# Mutating an antibody against a clostridial spore coat protein

Target, a spore coat protein from Clostridia (possibly one domain of it): MANQKQQIAVKNLLSLNDILGAEKLCYEKLEAYIEQAKDKELIALLTDLKQSAQAHYGAVYNYLKSHQQ

Starting antibody Fv: VH: QVQLVQSGAEVKKPGSSVKVSCKASGGTFSSLVISWVRQAPGQGLEWMGGIFPPFGKPNYAQKFQGRVTITADESSAYMELSSLRSEDTAVYYCATGGDYTSYGSFAYWGQGTLVTVSS VL: DIQMTQSPSTLSASVGDRVTITCRASQNISNLLAWYQQKPGKAPNLLIYKASNLHTGVPSRFSGSGSGTEFTLTISSLQPDDLATYYCQQYLQGYTFGQGTKVEVK

Structure prediction before any mutation:
């Protein structure tokens, strides 16, 4: 059977939008930290964390897109 | 398994523009960073720019800033290169690292699009 | 920009030989280096990421090592199917490819 899509309650939609904002801000801060960092291993760690924030953003974005349409 | 399928070969005159498309399937498009990499005949690989579609703002290599525009819709990324010159003759690839730990490296590549700029 | 220099530019070897390709970065790139194989008329294929991790489906005769500024790709026993051009790529800051190493089988 096809999966039933649950309608997102307004409070949950607002919370997920807050999470999107937080993940994008984390990404942006990590970009800034990388530009300041001198230690190449720290840069590599911060880059990994930045990519995780981007992936988390994508996951939440994708969930909202599939449940709002 | 992500699959990237690109638009067909193009022949262009100097001074014109070309727009190459890259359609993603087999994965979640909005989780992908789509990059564009070109290769002139007999030459190496050169990253041009990329986009993470949910952010909507592309990144460009400094060499191409001002001439390249990268965009995306729900399932495809696009690369437009303007003010074409003969040295822009190349195969243009779209590529992505996919969803996982190989970010920054390119695990999946389109088949390539030959763009020929001839006077 | 971080520049990547490969050596040698062209390499001829016999089937069964151990082949080593070197890639040097102009700056410390930690372990954020990938290796690609490209056959004529085809898109590149990822072999190695993070300097030493074998990408899924890549034969175990391929291995990578190094960190910082000097990296190697090794083919322990060259096969006819390994006729290709090999590229390294850094992804610490931006994306820069080496100029390539063409491997020919004698």
């Amino acid at each position: 059977m096809a999966n039933q899509k649950q309608q997102i309650a307004v409070k949950n939609l607002l919370s997920l939008n807050d999470i999107l904002g937080a993940e994008k801000l984390c990404y942006e801060k990590l970009e800034a930290y990388i530009e300041q960092a001198k230690d190449k291993e720290l840069i590599a760690l911060l880059t990994d964390l930045k990519q995780s924030a981007q992936a988390h953003y994508g996951a939440v974005y994708n969930y909202l897109k599939s449940h709002q349409q | 398994q992500v699959q990237l399928v690109q638009s067909g070969a193009e022949v262009k005159k100097p001074g014109s523009s070309v727009k190459v498309s890259c359609k993603a399937s087999g994965g979640t498009f909005s989780s992908l960073v789509i990059s564009w990499v070109r290769q002139a005949p007999g030459q190496g690989l050169e990253w041009m720019g990329g986009i993470f579609p949910p952010f909507g703002k592309p990144n460009y290599a400094q060499k191409f800033q001002g001439r390249v525009t990268i965009t995306a819709d729900e399932s495809s990324a696009y690369m437009e290169l303007s003010s074409l010159r003969s040295e822009d003759t190349a195969v243009y690839y779209c590529a992505t690292g996919g969803d996982y730990t190989s970010y920054g490296s390119f695990a999946y590549w389109g088949q390539g699009t030959l763009v020929t700029v001839s006077s | 920009d971080i520049q990547m220099t490969q050596s040698p530019s062209t390499l001829s070897a016999s089937v069964g030989d151990r082949v080593t390709i070197t890639c040097r970065a102009s700056q410390n790139i930690s372990n954020l280096l990938a290796w690609y194989q490209q056959k004529p008329g085809k898109a590149p294929n990822l072999l190695i990421y993070k300097a030493s991790n074998l990408h899924t489906g890549v034969p175990s005769r391929f291995s990578g090592s190094g960190s910082g500024t000097e990296f190697t790709l090794t083919i322990s026993s060259l096969q006819p199917d390994d006729l290709a051009t090999y590229y390294c790529q850094q992804y610490l800051q931006g994306y820069t490819f080496g100029q390539g190493t063409k491997v020919e089988v004698k």

Binder residues are marked HC (heavy chain) or LC (light chain) and numbered sequentially along each chain; unmarked residues are the target's. All structures and binding effects here are computed predictions that experiments would have to confirm.

The site is helical. At one end, HC F52, HC P54 and HC F55 cluster around Y57, with HC S30 against Y61 and N62. In the middle, HC Y103 meets Q51, and at the other end the light chain covers K40, I43 and A44. Each round mutates the best design so far, called the baseline.

## Round 1: LC K50D

LC K50D is far inferior by the score. The lysine in CDR-L2 only grazes D48, and the mutant has no reliable pose. Bringing a second carboxylate near D48 probably causes repulsion.

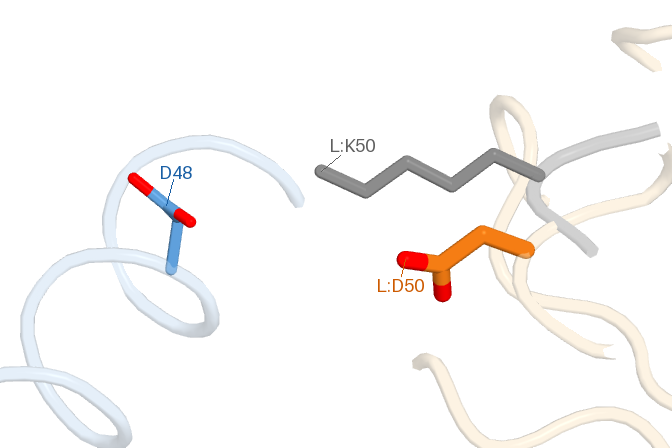
LC K50D near D48, with the old side chain gray, the new one orange and target residues blue. Here and below, any dashes link polar atoms that lie close in one sampled model; the text follows the consensus of the predictions, so the two can differ.

## Round 2: HC F52Q

The score puts HC F52Q far below the baseline. The CDR-H2 phenylalanine rests on Q54 and Y57, whereas glutamine yields no dependable pose. A flexible amide seems a poor substitute for a flat, nonpolar ring.

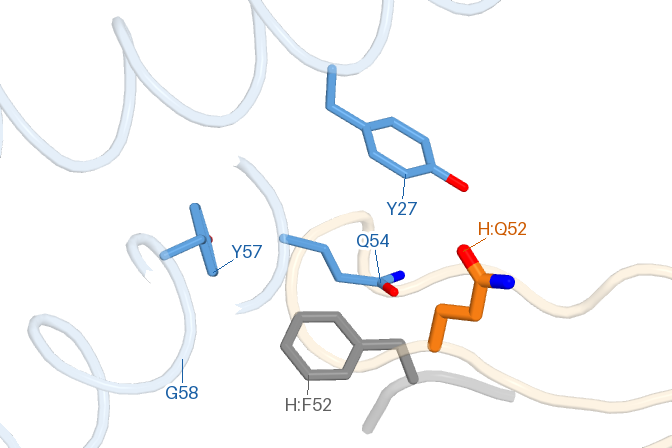
HC F52Q overlaid on the earlier pose, with Y27, Q54, Y57 and G58.

## Round 3: HC F55M and LC L92V

This pair is inferior by the score. HC F55 lies against K24, Y27, Q54 and Y57, and LC L92 against K40, I43 and A44. The mutant's placement is uncertain. Both replacements are hydrophobic, so losing the ring or the leucine's reach may matter, but their effects cannot be separated.

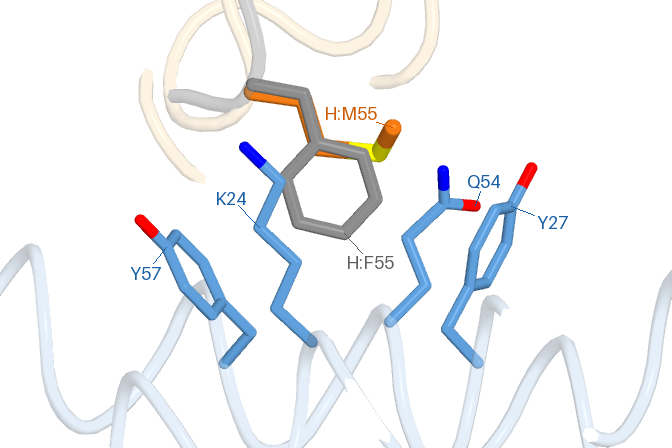
HC F55M overlaid on the earlier pose, with K24, Y27, Q54 and Y57.

## Round 4: HC P54F

HC P54F proves far inferior by the score. Proline nestles against Y57 and Y61, and with phenylalanine no trustworthy pose emerges. The larger ring may crowd the helix, or CDR-H2 may need proline's rigidity.

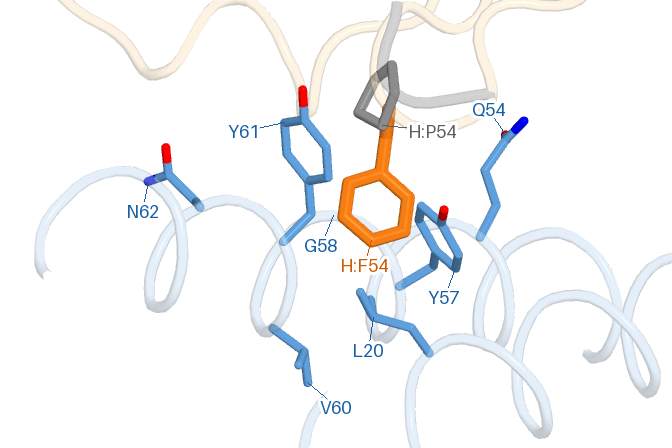
HC P54F overlaid on the earlier pose, with nearby Q54, Y57, G58 and Y61.

## Round 5: HC F52N

By the score, HC F52N is inferior, though less so than the glutamine mutant. Again the ring against Q54 and Y57 is removed and the pose becomes unreliable, suggesting that amides of either length suit this spot poorly.

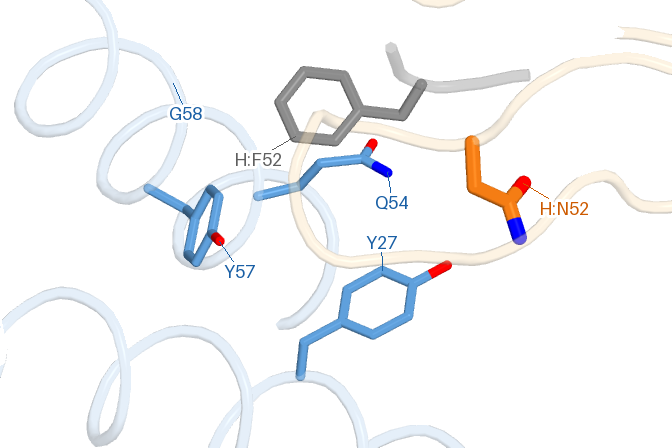
HC F52N overlaid on the earlier pose, with Y27, Q54, Y57 and G58.

## Round 6: LC S30D

LC S30D also scores as inferior. The CDR-L1 serine brushes K40, E41 and A44, while the aspartate mutant cannot be placed with confidence. Repulsion from E41 may outweigh any attraction to K40.

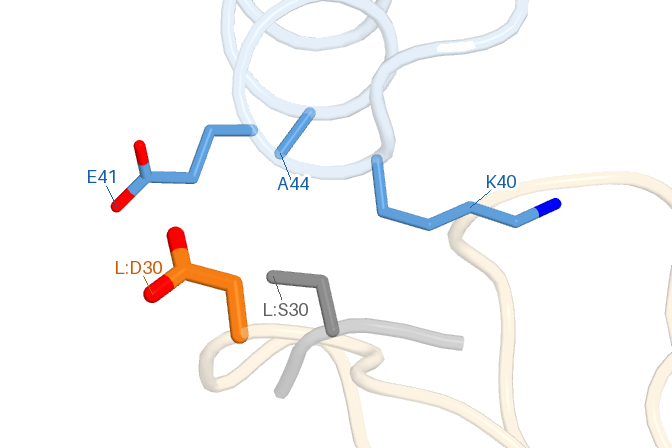
LC S30D beside K40, E41 and A44.

## Round 7: HC S30Y and HC D99S

Together these mutations are superior by the score and become the baseline. In CDR-H1, tyrosine trades the serine's hydrogen bond to N62 for packing across Y61, N62 and K65. HC 99 makes no lasting contact before or after. The broader coverage is a plausible cause, although removing the charge could contribute.

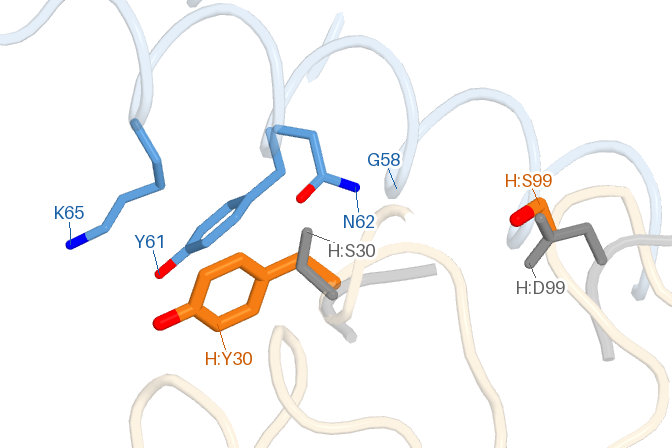
HC S30Y and HC D99S, shown with G58, Y61, N62 and K65.

## Round 8: HC Y103W

HC Y103W is superior by the score and is carried forward. The CDR-H3 tyrosine reaches only Q51, but tryptophan spreads over T47, D48 and Q51 and hydrogen-bonds to D48. Its wide ring and NH donor appear to match this polar stretch, outweighing a hydrogen bond lost between LC S30 and E41.

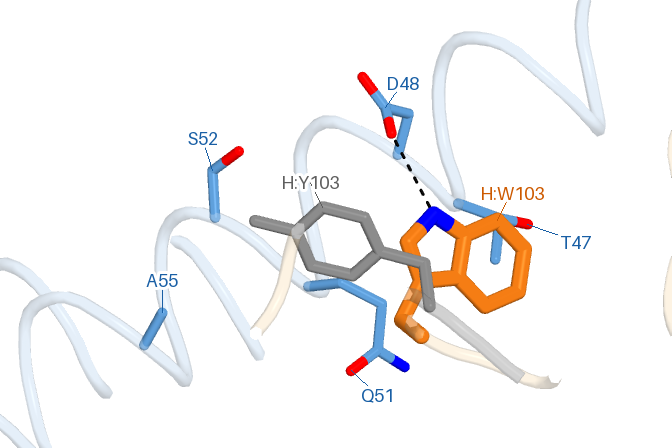
HC Y103W with T47, D48, Q51, S52 and A55.

## Round 9: HC Y30F and HC F52L

The score rates this combination far inferior, and no reliable pose remains. One mutation strips the hydroxyl from the ring on Y61, N62 and K65; the other removes the ring on Q54 and Y57. Earlier results cast suspicion on HC F52L, but neither is tested alone.

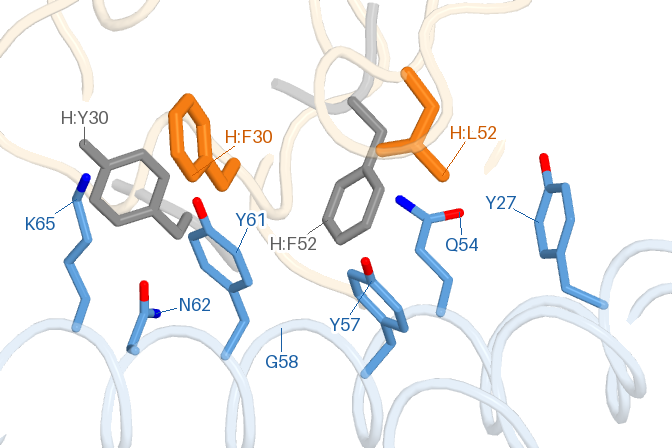
HC Y30F and HC F52L, with Q54, Y57, Y61, N62 and K65.

## Round 10: HC Y30Q

HC Y30Q is far inferior by the score. Glutamine keeps contact with Y61 but gives up N62 and K65. New packing of HC S31 on G58 and a salt bridge from HC E74 to K65 do not compensate, which suggests that the ring's coverage matters.

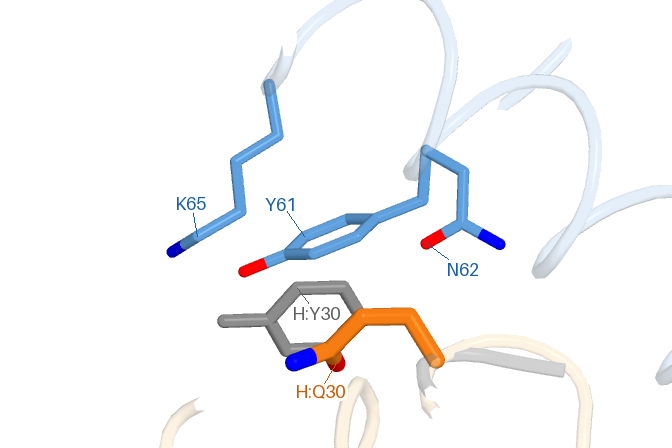
HC Y30Q beside Y61, N62 and K65.

## Round 11: HC W103Y and LC S30K

By the score, this pair is far inferior. LC K30 packs against E41 and A44 and forms a salt bridge with E41. However, HC Y103 retreats to Q51 alone, LC N28 leaves K40, and LC L32 leaves A44. Reversing round 8 probably explains part of the drop, leaving the lysine's own effect unknown.

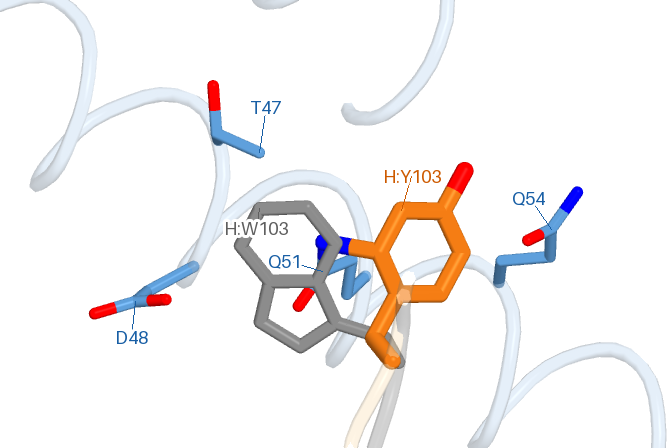
HC W103Y with T47, D48, Q51 and Q54.

## Round 12: LC L32I

LC L32I scores as superior and joins the baseline. Both isomers touch A44, and nearby LC S30 now packs against E41. Branching closer to the backbone may reposition CDR-L1, though so small a contact change explains little.

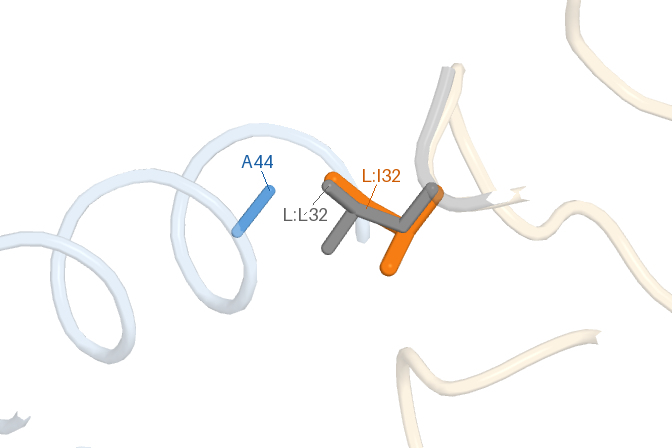
LC L32I next to A44.

## Round 13: LC K50V and LC L92D

This double mutant is far inferior by the score and lacks a dependable pose. Valine cannot make the salt bridge that LC K50 now forms with D48. Aspartate puts a charge where leucine covers K40, I43 and A44, a largely nonpolar patch. Either change could be costly.

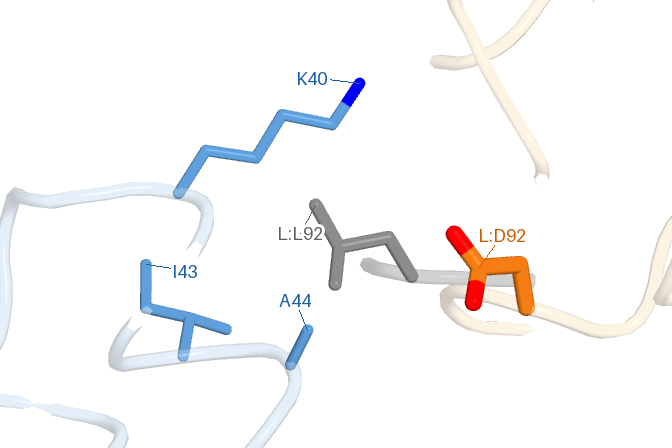
LC L92D with K40, I43 and A44.

## Round 14: HC G97P and LC Y91G

The score finds this pair superior, and both are kept. Neither position steadily touches the target, before or after. LC Q93 gains packing on K40, LC S30 exchanges packing on E41 for a hydrogen bond, and LC I32 leaves A44. Proline may stiffen CDR-H3 and glycine may let CDR-L3 shift, but neither can be credited alone.

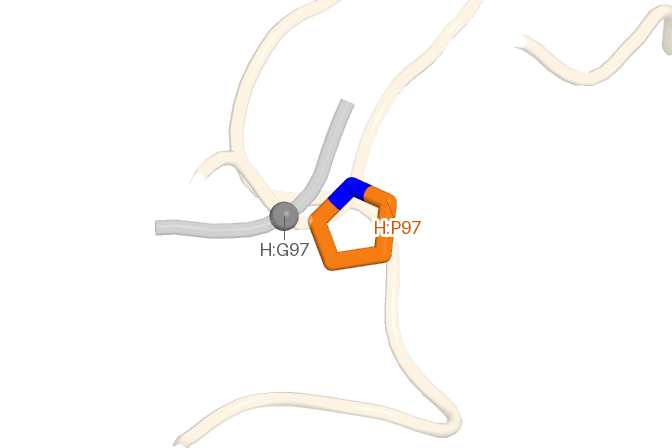
HC G97P, with no target residue close enough to be drawn.

## Round 15: HC W103R and LC N28V

These mutations are far inferior by the score. Arginine forms a salt bridge with D48 and retains Q51, but loses the tryptophan's contacts with A44 and T47. LC V28 lets go of K40. Elsewhere, HC Y30 and HC S31 leave N62 and HC Y100 leaves Q51, while new contacts form with G58 and Q51. Charge pairing apparently cannot offset the combined losses.

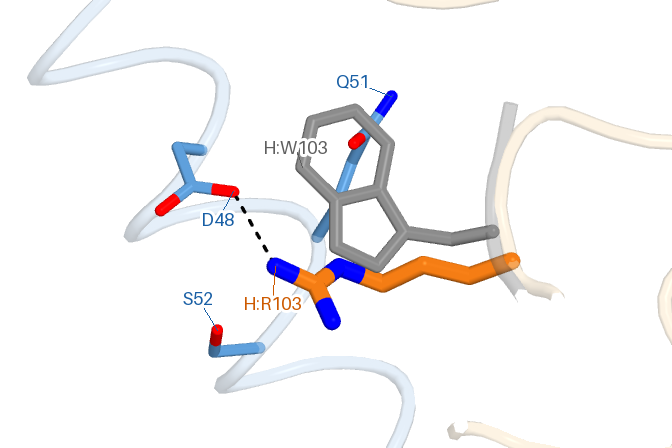
HC W103R with D48, Q51 and S52, the old binder overlaid on the new pose.

## Round 16: LC N28V

Alone, LC N28V is inferior by the score. Asparagine lies against K40, whereas valine contacts A44 and the pose shifts. The heavy chain gains contacts at G58, but HC Y30 loses N62 and K65, and HC S31 loses its hydrogen bond to N62. The asparagine may therefore help align the whole interface. The steeper drop in round 15 suggests that HC W103R adds its own penalty.

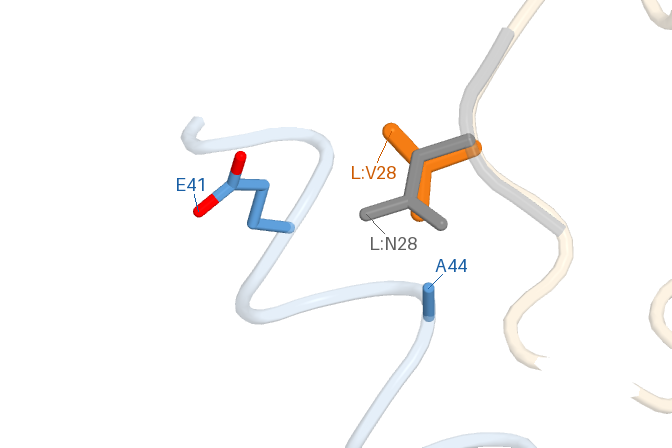
LC N28V with E41 and A44, the old binder overlaid on the new pose.

## The resulting design

The best design, from round 14, is far superior to the start by the score and has a confidently predicted interface. It carries HC S30Y, HC G97P, HC D99S, HC Y103W, LC L32I and LC Y91G.

Final sequence: VH: QVQLVQSGAEVKKPGSSVKVSCKASGGTFYSLVISWVRQAPGQGLEWMGGIFPPFGKPNYAQKFQGRVTITADESSAYMELSSLRSEDTAVYYCATPGSYTSWGSFAYWGQGTLVTVSS VL: DIQMTQSPSTLSASVGDRVTITCRASQNISNILAWYQQKPGKAPNLLIYKASNLHTGVPSRFSGSGSGTEFTLTISSLQPDDLATYYCQQGLQGYTFGQGTKVEVK

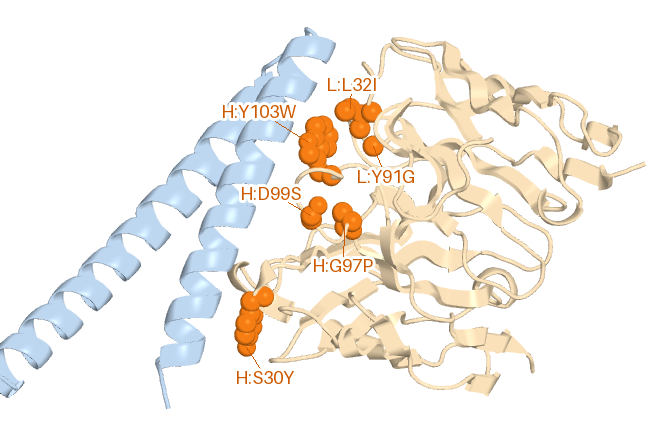
The final complex, with the target pale blue, the binder pale orange and mutated side chains as orange spheres.

## What this target wants from a binder

The predictions favor broad aromatic coverage of the helical surface: tyrosine at HC 30 across Y61, N62 and K65, phenylalanine at HC 52 on Q54 and Y57, and tryptophan at HC 103 from A44 to Q51, with a hydrogen bond to D48. Compact HC P54 suits the space by Y57 and Y61. HC F55 and LC L92 also look worth preserving, although they are changed only in pairs.

On the light chain, the predictions favor lysine at LC 50 opposite D48, asparagine at LC 28 against K40, a neutral hydrogen-bonding side chain at LC 30 beside E41, and isoleucine over leucine at LC 32. Loop positions without direct contacts can matter too.

They disfavor acids facing D48 or E41, amides in place of the rings at HC 30 and HC 52, and a bulky ring at HC 54. In these models, a new salt bridge does not rescue a design that gives up broad packing.